# Designing an antibody Fv against LppO

The target is the putative lipoprotein LppO from Mycobacterium tuberculosis.

Target sequence: CSAHSGPGSPPSAPSAPAAATVMVEGHTHTISGVVECRTSPAVRTATPSESGTQTTRVNAHDDSASVTLSLSDSTPPDVNGFGISLKIGSVDYQMPYQPVQSPTQVEATRQGKSYTLTGTGHAVIPGQTGMRELPFGVHVTCP

Starting Fv, numbered sequentially along each chain: VH: QITLKESGPTLVKPTQTLTLTCTFSGFSLSTSGVSVSWIRQPPGKALEWLALIWSSGDKQNNPSLKSRLTVTKDTSKNQVVLTMTNMDPVDTATYYCARTDFFYYVDYWGQGTLVTVSS VL: DIQMTQSPSSLSTSVGDRVTITCRASQGISFELAWYQQKPGKAPKLLIYEASKLQSGVASRFSGSGSGTDFTFTISSLQPEDVATYFCQQGLIPPLTFGQGTKLEIK

Here is the predicted structure of the unmutated complex.
Amino acid sequence: CSAHSGPGSPPSAPSAPAAATVMVEGHTHTISGVVECRTSPAVRTATPSESGTQTTRVNAHDDSASVTLSLSDSTPPDVNGFGISLKIGSVDYQMPYQPVQSPTQVEATRQGKSYTLTGTGHAVIPGQTGMRELPFGVHVTCP
Amino acid sequence: QITLKESGPTLVKPTQTLTLTCTFSGFSLSTSGVSVSWIRQPPGKALEWLALIWSSGDKQNNPSLKSRLTVTKDTSKNQVVLTMTNMDPVDTATYYCARTDFFYYVDYWGQGTLVTVSS
Amino acid sequence: DIQMTQSPSSLSTSVGDRVTITCRASQGISFELAWYQQKPGKAPKLLIYEASKLQSGVASRFSGSGSGTDFTFTISSLQPEDVATYFCQQGLIPPLTFGQGTKLEIK
Repeated sequence: CSAHSGPGSPPSAPSAPAAATVMVEGHTHTISGVVECRTSPAVRTATPSESGTQTTRVNAHDDSASVTLSLSDSTPPDVNGFGISLKIGSVDYQMPYQPVQSPTQVEATRQGKSYTLTGTGHAVIPGQTGMRELPFGVHVTCP
Repeated sequence: QITLKESGPTLVKPTQTLTLTCTFSGFSLSTSGVSVSWIRQPPGKALEWLALIWSSGDKQNNPSLKSRLTVTKDTSKNQVVLTMTNMDPVDTATYYCARTDFFYYVDYWGQGTLVTVSS
Repeated sequence: DIQMTQSPSSLSTSVGDRVTITCRASQGISFELAWYQQKPGKAPKLLIYEASKLQSGVASRFSGSGSGTDFTFTISSLQPEDVATYFCQQGLIPPLTFGQGTKLEIK
């Protein structure tokens, strides 16, 4: 990697504990489990090509939720894809996303080690037919 | 060096409860970022993921089976236990336990145990 | 659940041939796809993760490509020991789901 900690790097601060919050259809859940973040070089041969120079893959999960994100290091981050699983009462939401196939807009921002994603996505609920377009949000802080 | 092995009954009658134990070595569930999954394969059919348990103790179950499944762990014994209630002949399958990383790739599998459900 | 559809369901070809197996996800899964090899009477073995990355210890004749919904698994030059069933698996969201498999035989 040619990117170094060089002039202009922000001062290191003590990291906040890793945390993740997910919302689907107005139902918000704070994930109590582990947040894992893994950064690797962007894959230029992908279809579509990953932007930027690095891709960060994020996973956060607990008994009720699983969030997987793939985000570029561009500004603002491009969302290569995500998957959200969220259980609220008897309802299990499954919301996969891929930018090429989504008619909806997804916005992502990054501040330090935190990512915020908002928008609408297509969700499937097991036991029901069809997909529903629902609002969602994710806020995650990498360790 | 990493191994997992399933043990438990190979024949179960309809309505009975199945209990399978996964004993593993070469890794520990005290290490973050790994889980143990239970996955089954009915004869001639696709693999079906049943459940997993993370080192944290957090669990995820296949929604279609969640009322029938309990997964627990004993980190000190390197064991994970699957309990599946109300067995039916359609549950006849080879049952695997397997290590699954935090991005859901199943990198090490046990040899599997065939469980037959018949009267 | 995200459904994984493999094609073809079976394939018979000659040693040395190039083998191509495809996997399609019912919804986009980015790069969250794995390929497994399962020999008769044996447990599956992970070959490819993140759609294209080769697992440690796996022969270089195996490769994977694709992203989103359409993925390809390739054996560049078929060897006798490659007789097996091959499965794809999505890892984007639980429940984890697998393709029905492609049975590969040598003519």

All structures and binding effects here are computed predictions that only experiments could confirm.

## The light-chain loops

Problem: What happens when light-chain Phe31Tyr in CDR-L1 is combined with light-chain Pro94Leu in CDR-L3?

Solution: The candidate is predicted to bind better and becomes the parent sequence. Light-chain Tyr31 stays against target Glu50 and trades target Ala46 for Val43. Light-chain Leu94 keeps proline's contact with target Ser66 and adds a backbone hydrogen bond to target Ser85, plausibly because leucine has the backbone NH that proline lacks. Since the mutations arrive together, neither can take the credit alone.

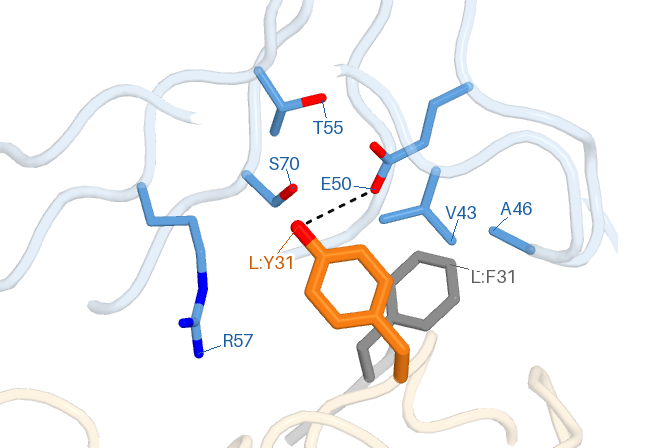
Light-chain Phe31Tyr near target Val43, Ala46 and Glu50, with the old side chain gray, the new one orange and target residues blue. In every panel, a dashed line is a polar contact in that particular model; the text follows the consensus of the predictions, so the two can differ.

Problem: How does CDR-L3 respond to the polar pair of light-chain Leu92Thr and Ile93Asp?

Solution: This candidate scores far below the parent sequence and is dropped. In the parent, light-chain Leu92 rests on target Phe82, while light-chain Ile93 covers target Gly83, Ile84, Gln94, Met95 and Pro96. The mutant cannot be placed reliably, so its contacts are unknown. Putting a charge on this largely nonpolar patch is a likely cost, though losing the leucine may also matter.

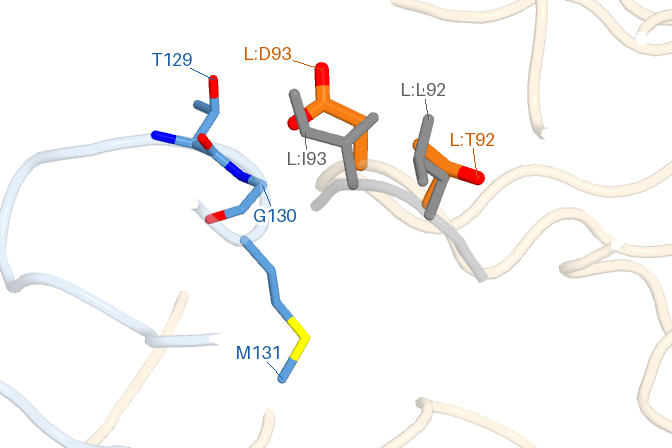
Light-chain Leu92Thr and Ile93Asp, with the old binder overlaid on the new pose and target Thr129, Gly130 and Met131 drawn.

Problem: What follows from removing a CDR-L1 charge with light-chain Glu32Gln?

Solution: The mutation is predicted to be beneficial and joins the parent sequence. The glutamate forms a salt bridge with target Arg57, whereas the glutamine has no lasting target contact. Elsewhere, heavy-chain Ser32 gains a hydrogen bond to target Glu36, and heavy-chain Trp54 and Phe102 settle against target Asn59 and Arg57, respectively. These shifts may outweigh the salt bridge, perhaps because light-chain Glu50 already offers that arginine an acidic partner.

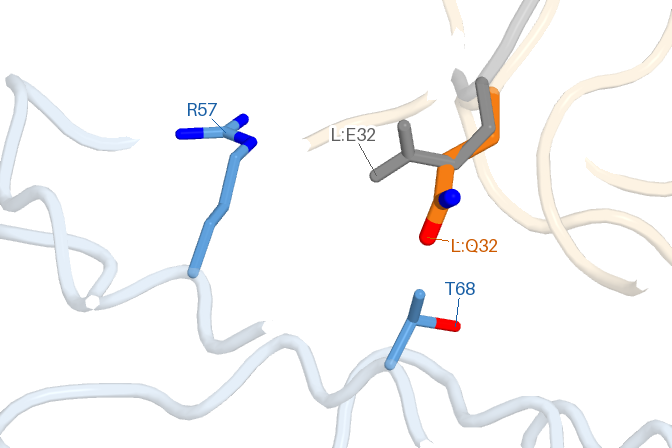
Light-chain Glu32Gln with target Arg57 and Thr68.

Problem: Does restoring the CDR-L3 proline through light-chain Leu94Pro change the prediction?

Solution: The reversion is predicted to be neutral, and leucine stays. Proline still touches target Ser66 but gives up the backbone hydrogen bond to target Ser85. That bond therefore appears dispensable in this parent sequence.

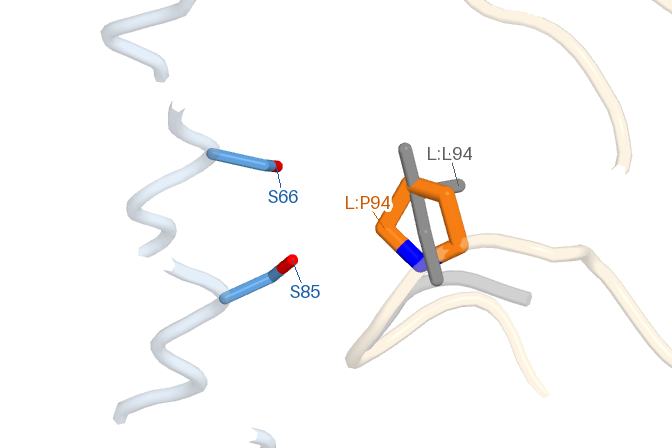
Light-chain Leu94Pro beside target Ser66 and Ser85.

## CDR-H3, CDR-H1 and the light-chain contacts

Problem: How do heavy-chain Phe102Trp in CDR-H3 and light-chain Ile93His in CDR-L3 fare together?

Solution: The candidate is a far poorer predicted binder, and neither mutation is kept. Heavy-chain Phe102 lies against target Glu36, Arg38, Arg57, Val58 and Asn59, and light-chain Ile93 occupies the patch around target Gly83 and Pro96. No dependable arrangement emerges for the mutant complex. Tryptophan may be too bulky, or histidine too polar or poorly shaped, but their effects cannot be separated.

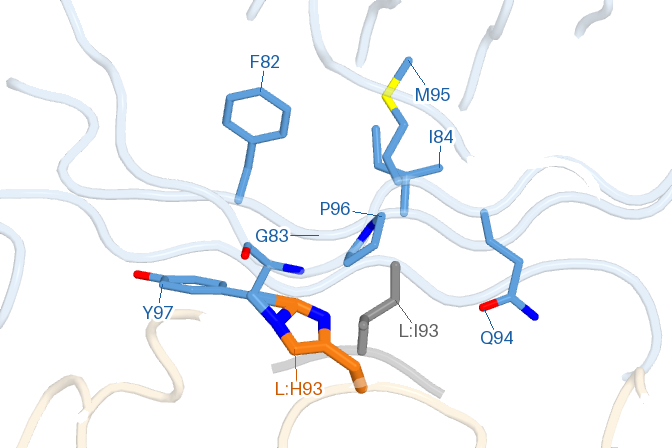
Light-chain Ile93His among target Phe82 to Ile84 and Gln94 to Tyr97.

Problem: What does an aromatic ring in CDR-H1, from heavy-chain Gly33Tyr, do?

Solution: The candidate scores about level with the parent sequence, which is retained. Glycine's backbone hydrogen bond to target Glu36 gives way to tyrosine packing against target Glu36 and Arg38. Losses elsewhere, including the contact between heavy-chain Trp54 and target Asn59, may cancel any gain.

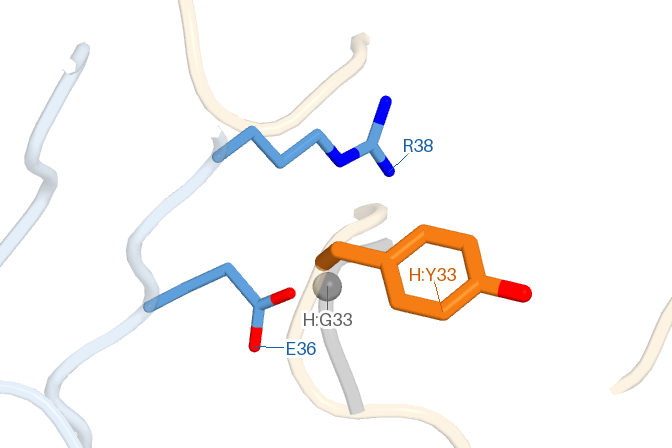
Heavy-chain Gly33Tyr with target Glu36 and Arg38.

Problem: What is the effect of a small polar residue in CDR-L3, through light-chain Leu94Ser?

Solution: This candidate is predicted to bind far worse and is set aside. Leucine presses against target Ser66 and hydrogen-bonds through its backbone to target Ser85, but serine only grazes them. Heavy-chain Gln60 also loses its hydrogen bond to the backbone of target Asp62. Because proline is tolerated and serine is not, the position seems to need nonpolar bulk, even though its target neighbors are polar.

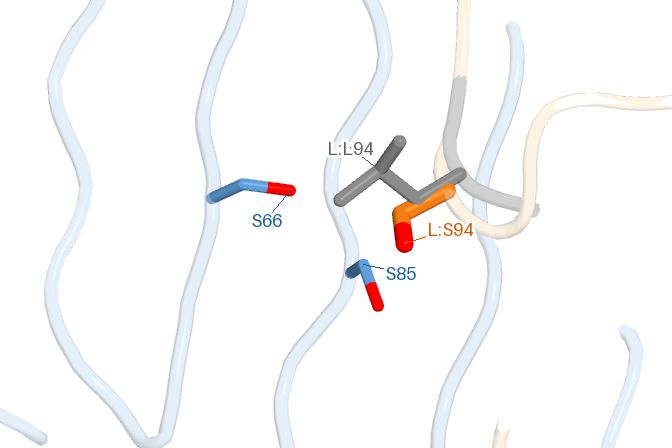
Light-chain Leu94Ser beside target Ser66 and Ser85.

Problem: Does removing a CDR-L1 hydroxyl with light-chain Tyr31Phe matter?

Solution: The mutation is predicted to be neutral, so tyrosine remains. Both rings contact target Ala46 and Glu50, and phenylalanine replaces a hydrogen bond to the backbone of target Pro48 with packing against that residue. The ring probably matters more than the hydroxyl. Neither mutation of the first candidate proves essential when reverted alone, leaving the source of their joint gain unresolved.

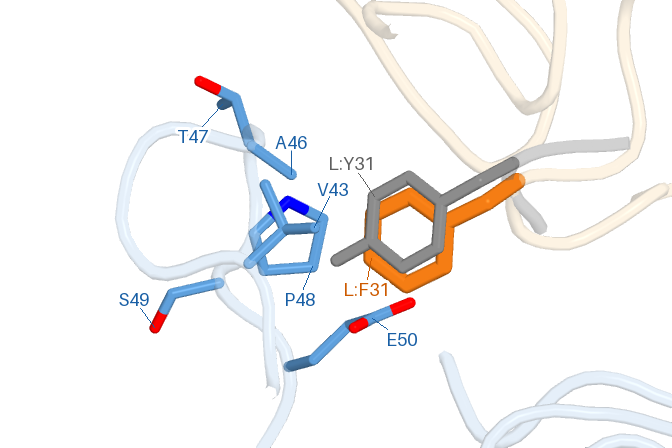
Light-chain Tyr31Phe with target Val43 and Ala46 to Glu50.

Problem: And what of adding a hydroxyl in CDR-H3, with heavy-chain Phe102Tyr?

Solution: The candidate scores below the parent sequence, and phenylalanine stays. Tyrosine keeps the backbone hydrogen bond to target Asn59 and adds a hydrogen bond to target Arg38, but loses packing against target Arg57 and Val58. Satisfying the hydroxyl may draw the ring away from a better seat.

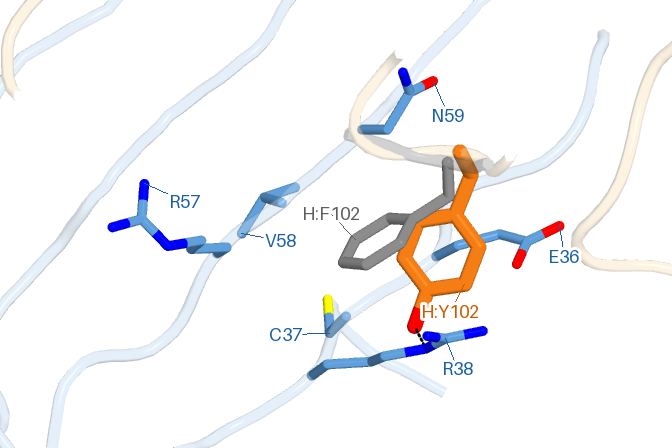
Heavy-chain Phe102Tyr among target Glu36 to Arg38 and Arg57 to Asn59.

## CDR-H2 and CDR-L1

Problem: How does neutralizing a CDR-H2 acid with heavy-chain Asp58Asn turn out?

Solution: It is predicted to be deleterious and is not adopted. Aspartate touches target Asp62 and sits near the like charge of target Asp63, while asparagine contacts both without that repulsion. These local contacts do not explain the result. The cost may lie elsewhere, as heavy-chain Ser32 and Gly33 lose their hydrogen bonds to target Glu36.

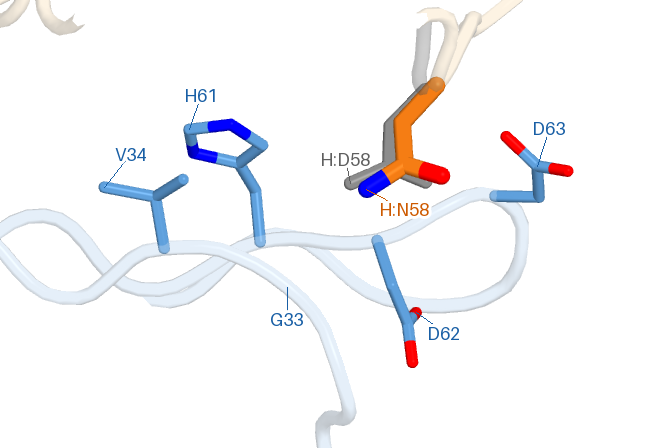
Heavy-chain Asp58Asn near target His61, Asp62 and Asp63.

Problem: What comes of pairing heavy-chain Ser56Asp in CDR-H2 with light-chain Ile29Val in CDR-L1?

Solution: The pair scores about the same as the parent sequence and is not carried forward. Both original residues only brush the target. Heavy-chain Asp56 now touches target Val34 and hydrogen-bonds to its backbone, while light-chain Val29 makes no persistent contact. Losing the salt bridge between heavy-chain Lys66 and target Asp92 may offset the additions.

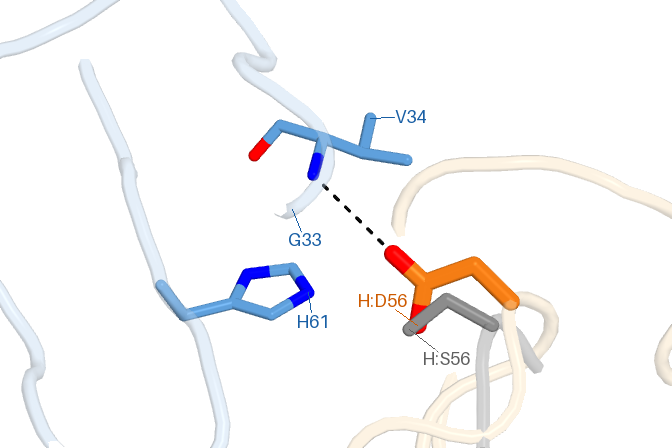
Heavy-chain Ser56Asp with target Gly33, Val34 and His61.

## CDR-L3 and the heavy-chain glycines

Problem: What happens when light-chain Ile93Val shortens a CDR-L3 side chain by one carbon?

Solution: The candidate is a slightly better predicted binder and becomes the parent sequence. Valine keeps the contacts with target Gly83 and Pro96 but releases target Ile84, Gln94 and Met95. Meanwhile, light-chain Leu92 reaches target Gly83, and light-chain Gln27 reaches target Met131. A smaller side chain that is still nonpolar may let its neighbors settle closer.

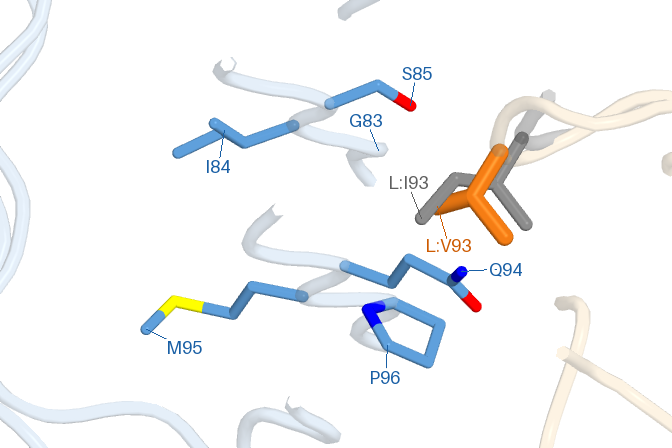
Light-chain Ile93Val among target Gly83 to Ser85 and Gln94 to Pro96.

Problem: With light-chain Val93 in place, how does heavy-chain Gly33Tyr fare in CDR-H1?

Solution: Here it is predicted to bind worse, so glycine is retained. The glycine hardly meets the target, whereas tyrosine lies against target Val34, Glu36, Asn59 and His61 and hydrogen-bonds to all but Glu36. However, heavy-chain Trp54 loses target Asn59, and heavy-chain Asp58 loses target His61. In both parent sequences, tyrosine seems to gain contacts at its neighbors' expense.

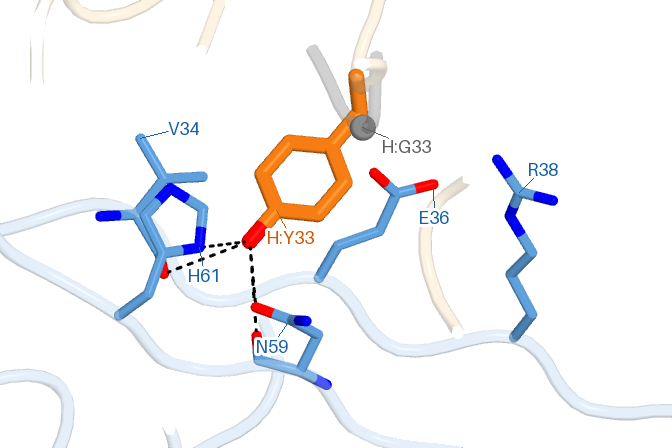
Heavy-chain Gly33Tyr with target Val34, Glu36, Arg38, Asn59 and His61.

Problem: What results from heavy-chain Gly57His in CDR-H2 together with light-chain Val93Trp in CDR-L3?

Solution: The combination is predicted to be strongly deleterious and is discarded. In the parent sequence, heavy-chain Gly57 skims target Asp63, and light-chain Val93 sits on target Gly83 and Pro96. The mutant's placement is too uncertain to assign contacts. Tryptophan plausibly overfills the valine's site, although replacing the flexible glycine could also contribute.

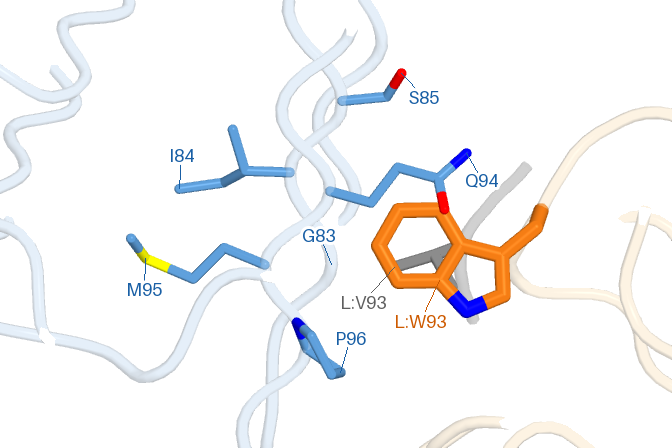
Light-chain Val93Trp among target Gly83 to Ser85 and Gln94 to Pro96.

## The whole interface

The best design carries light-chain Phe31Tyr, Glu32Gln, Ile93Val and Pro94Leu. It is predicted to bind far better than the starting Fv, with a confidently modelled interface.

Its sequence: VH: QITLKESGPTLVKPTQTLTLTCTFSGFSLSTSGVSVSWIRQPPGKALEWLALIWSSGDKQNNPSLKSRLTVTKDTSKNQVVLTMTNMDPVDTATYYCARTDFFYYVDYWGQGTLVTVSS VL: DIQMTQSPSSLSTSVGDRVTITCRASQGISYQLAWYQQKPGKAPKLLIYEASKLQSGVASRFSGSGSGTDFTFTISSLQPEDVATYFCQQGLVLPLTFGQGTKLEIK

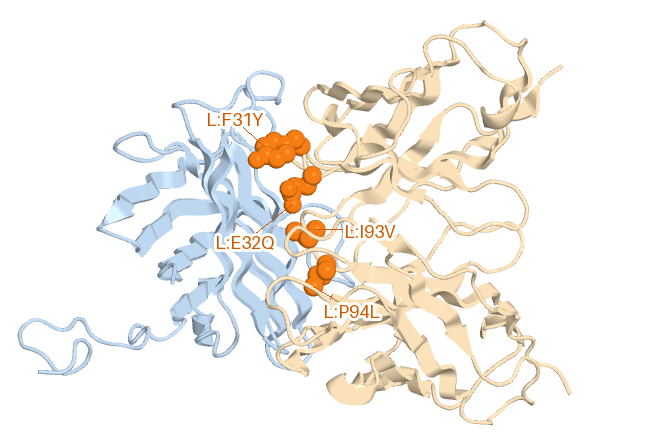
The final complex, with the target pale blue, the binder pale orange and side chains that differ from the start as orange spheres.

Against LppO, the predictions favor a nonpolar CDR-L3: light-chain Leu92 on target Phe82, valine or isoleucine at light-chain 93 on target Gly83 and Pro96, and leucine or proline at light-chain 94 on target Ser66. They also favor phenylalanine at heavy-chain 102, spanning the target strands that carry Arg38 and Asn59. Light-chain 31 accepts tyrosine or phenylalanine, light-chain 32 prefers glutamine to glutamate, and heavy-chain 58 prefers aspartate to asparagine.

The predictions argue against serine at light-chain 94 and tyrosine at heavy-chain 33 or 102. Charged or aromatic residues at light-chain 93 also look risky, though they appear only in paired mutations. Overall, the modelled interface favors preserving its nonpolar packing over adding hydrogen bonds that displace existing contacts.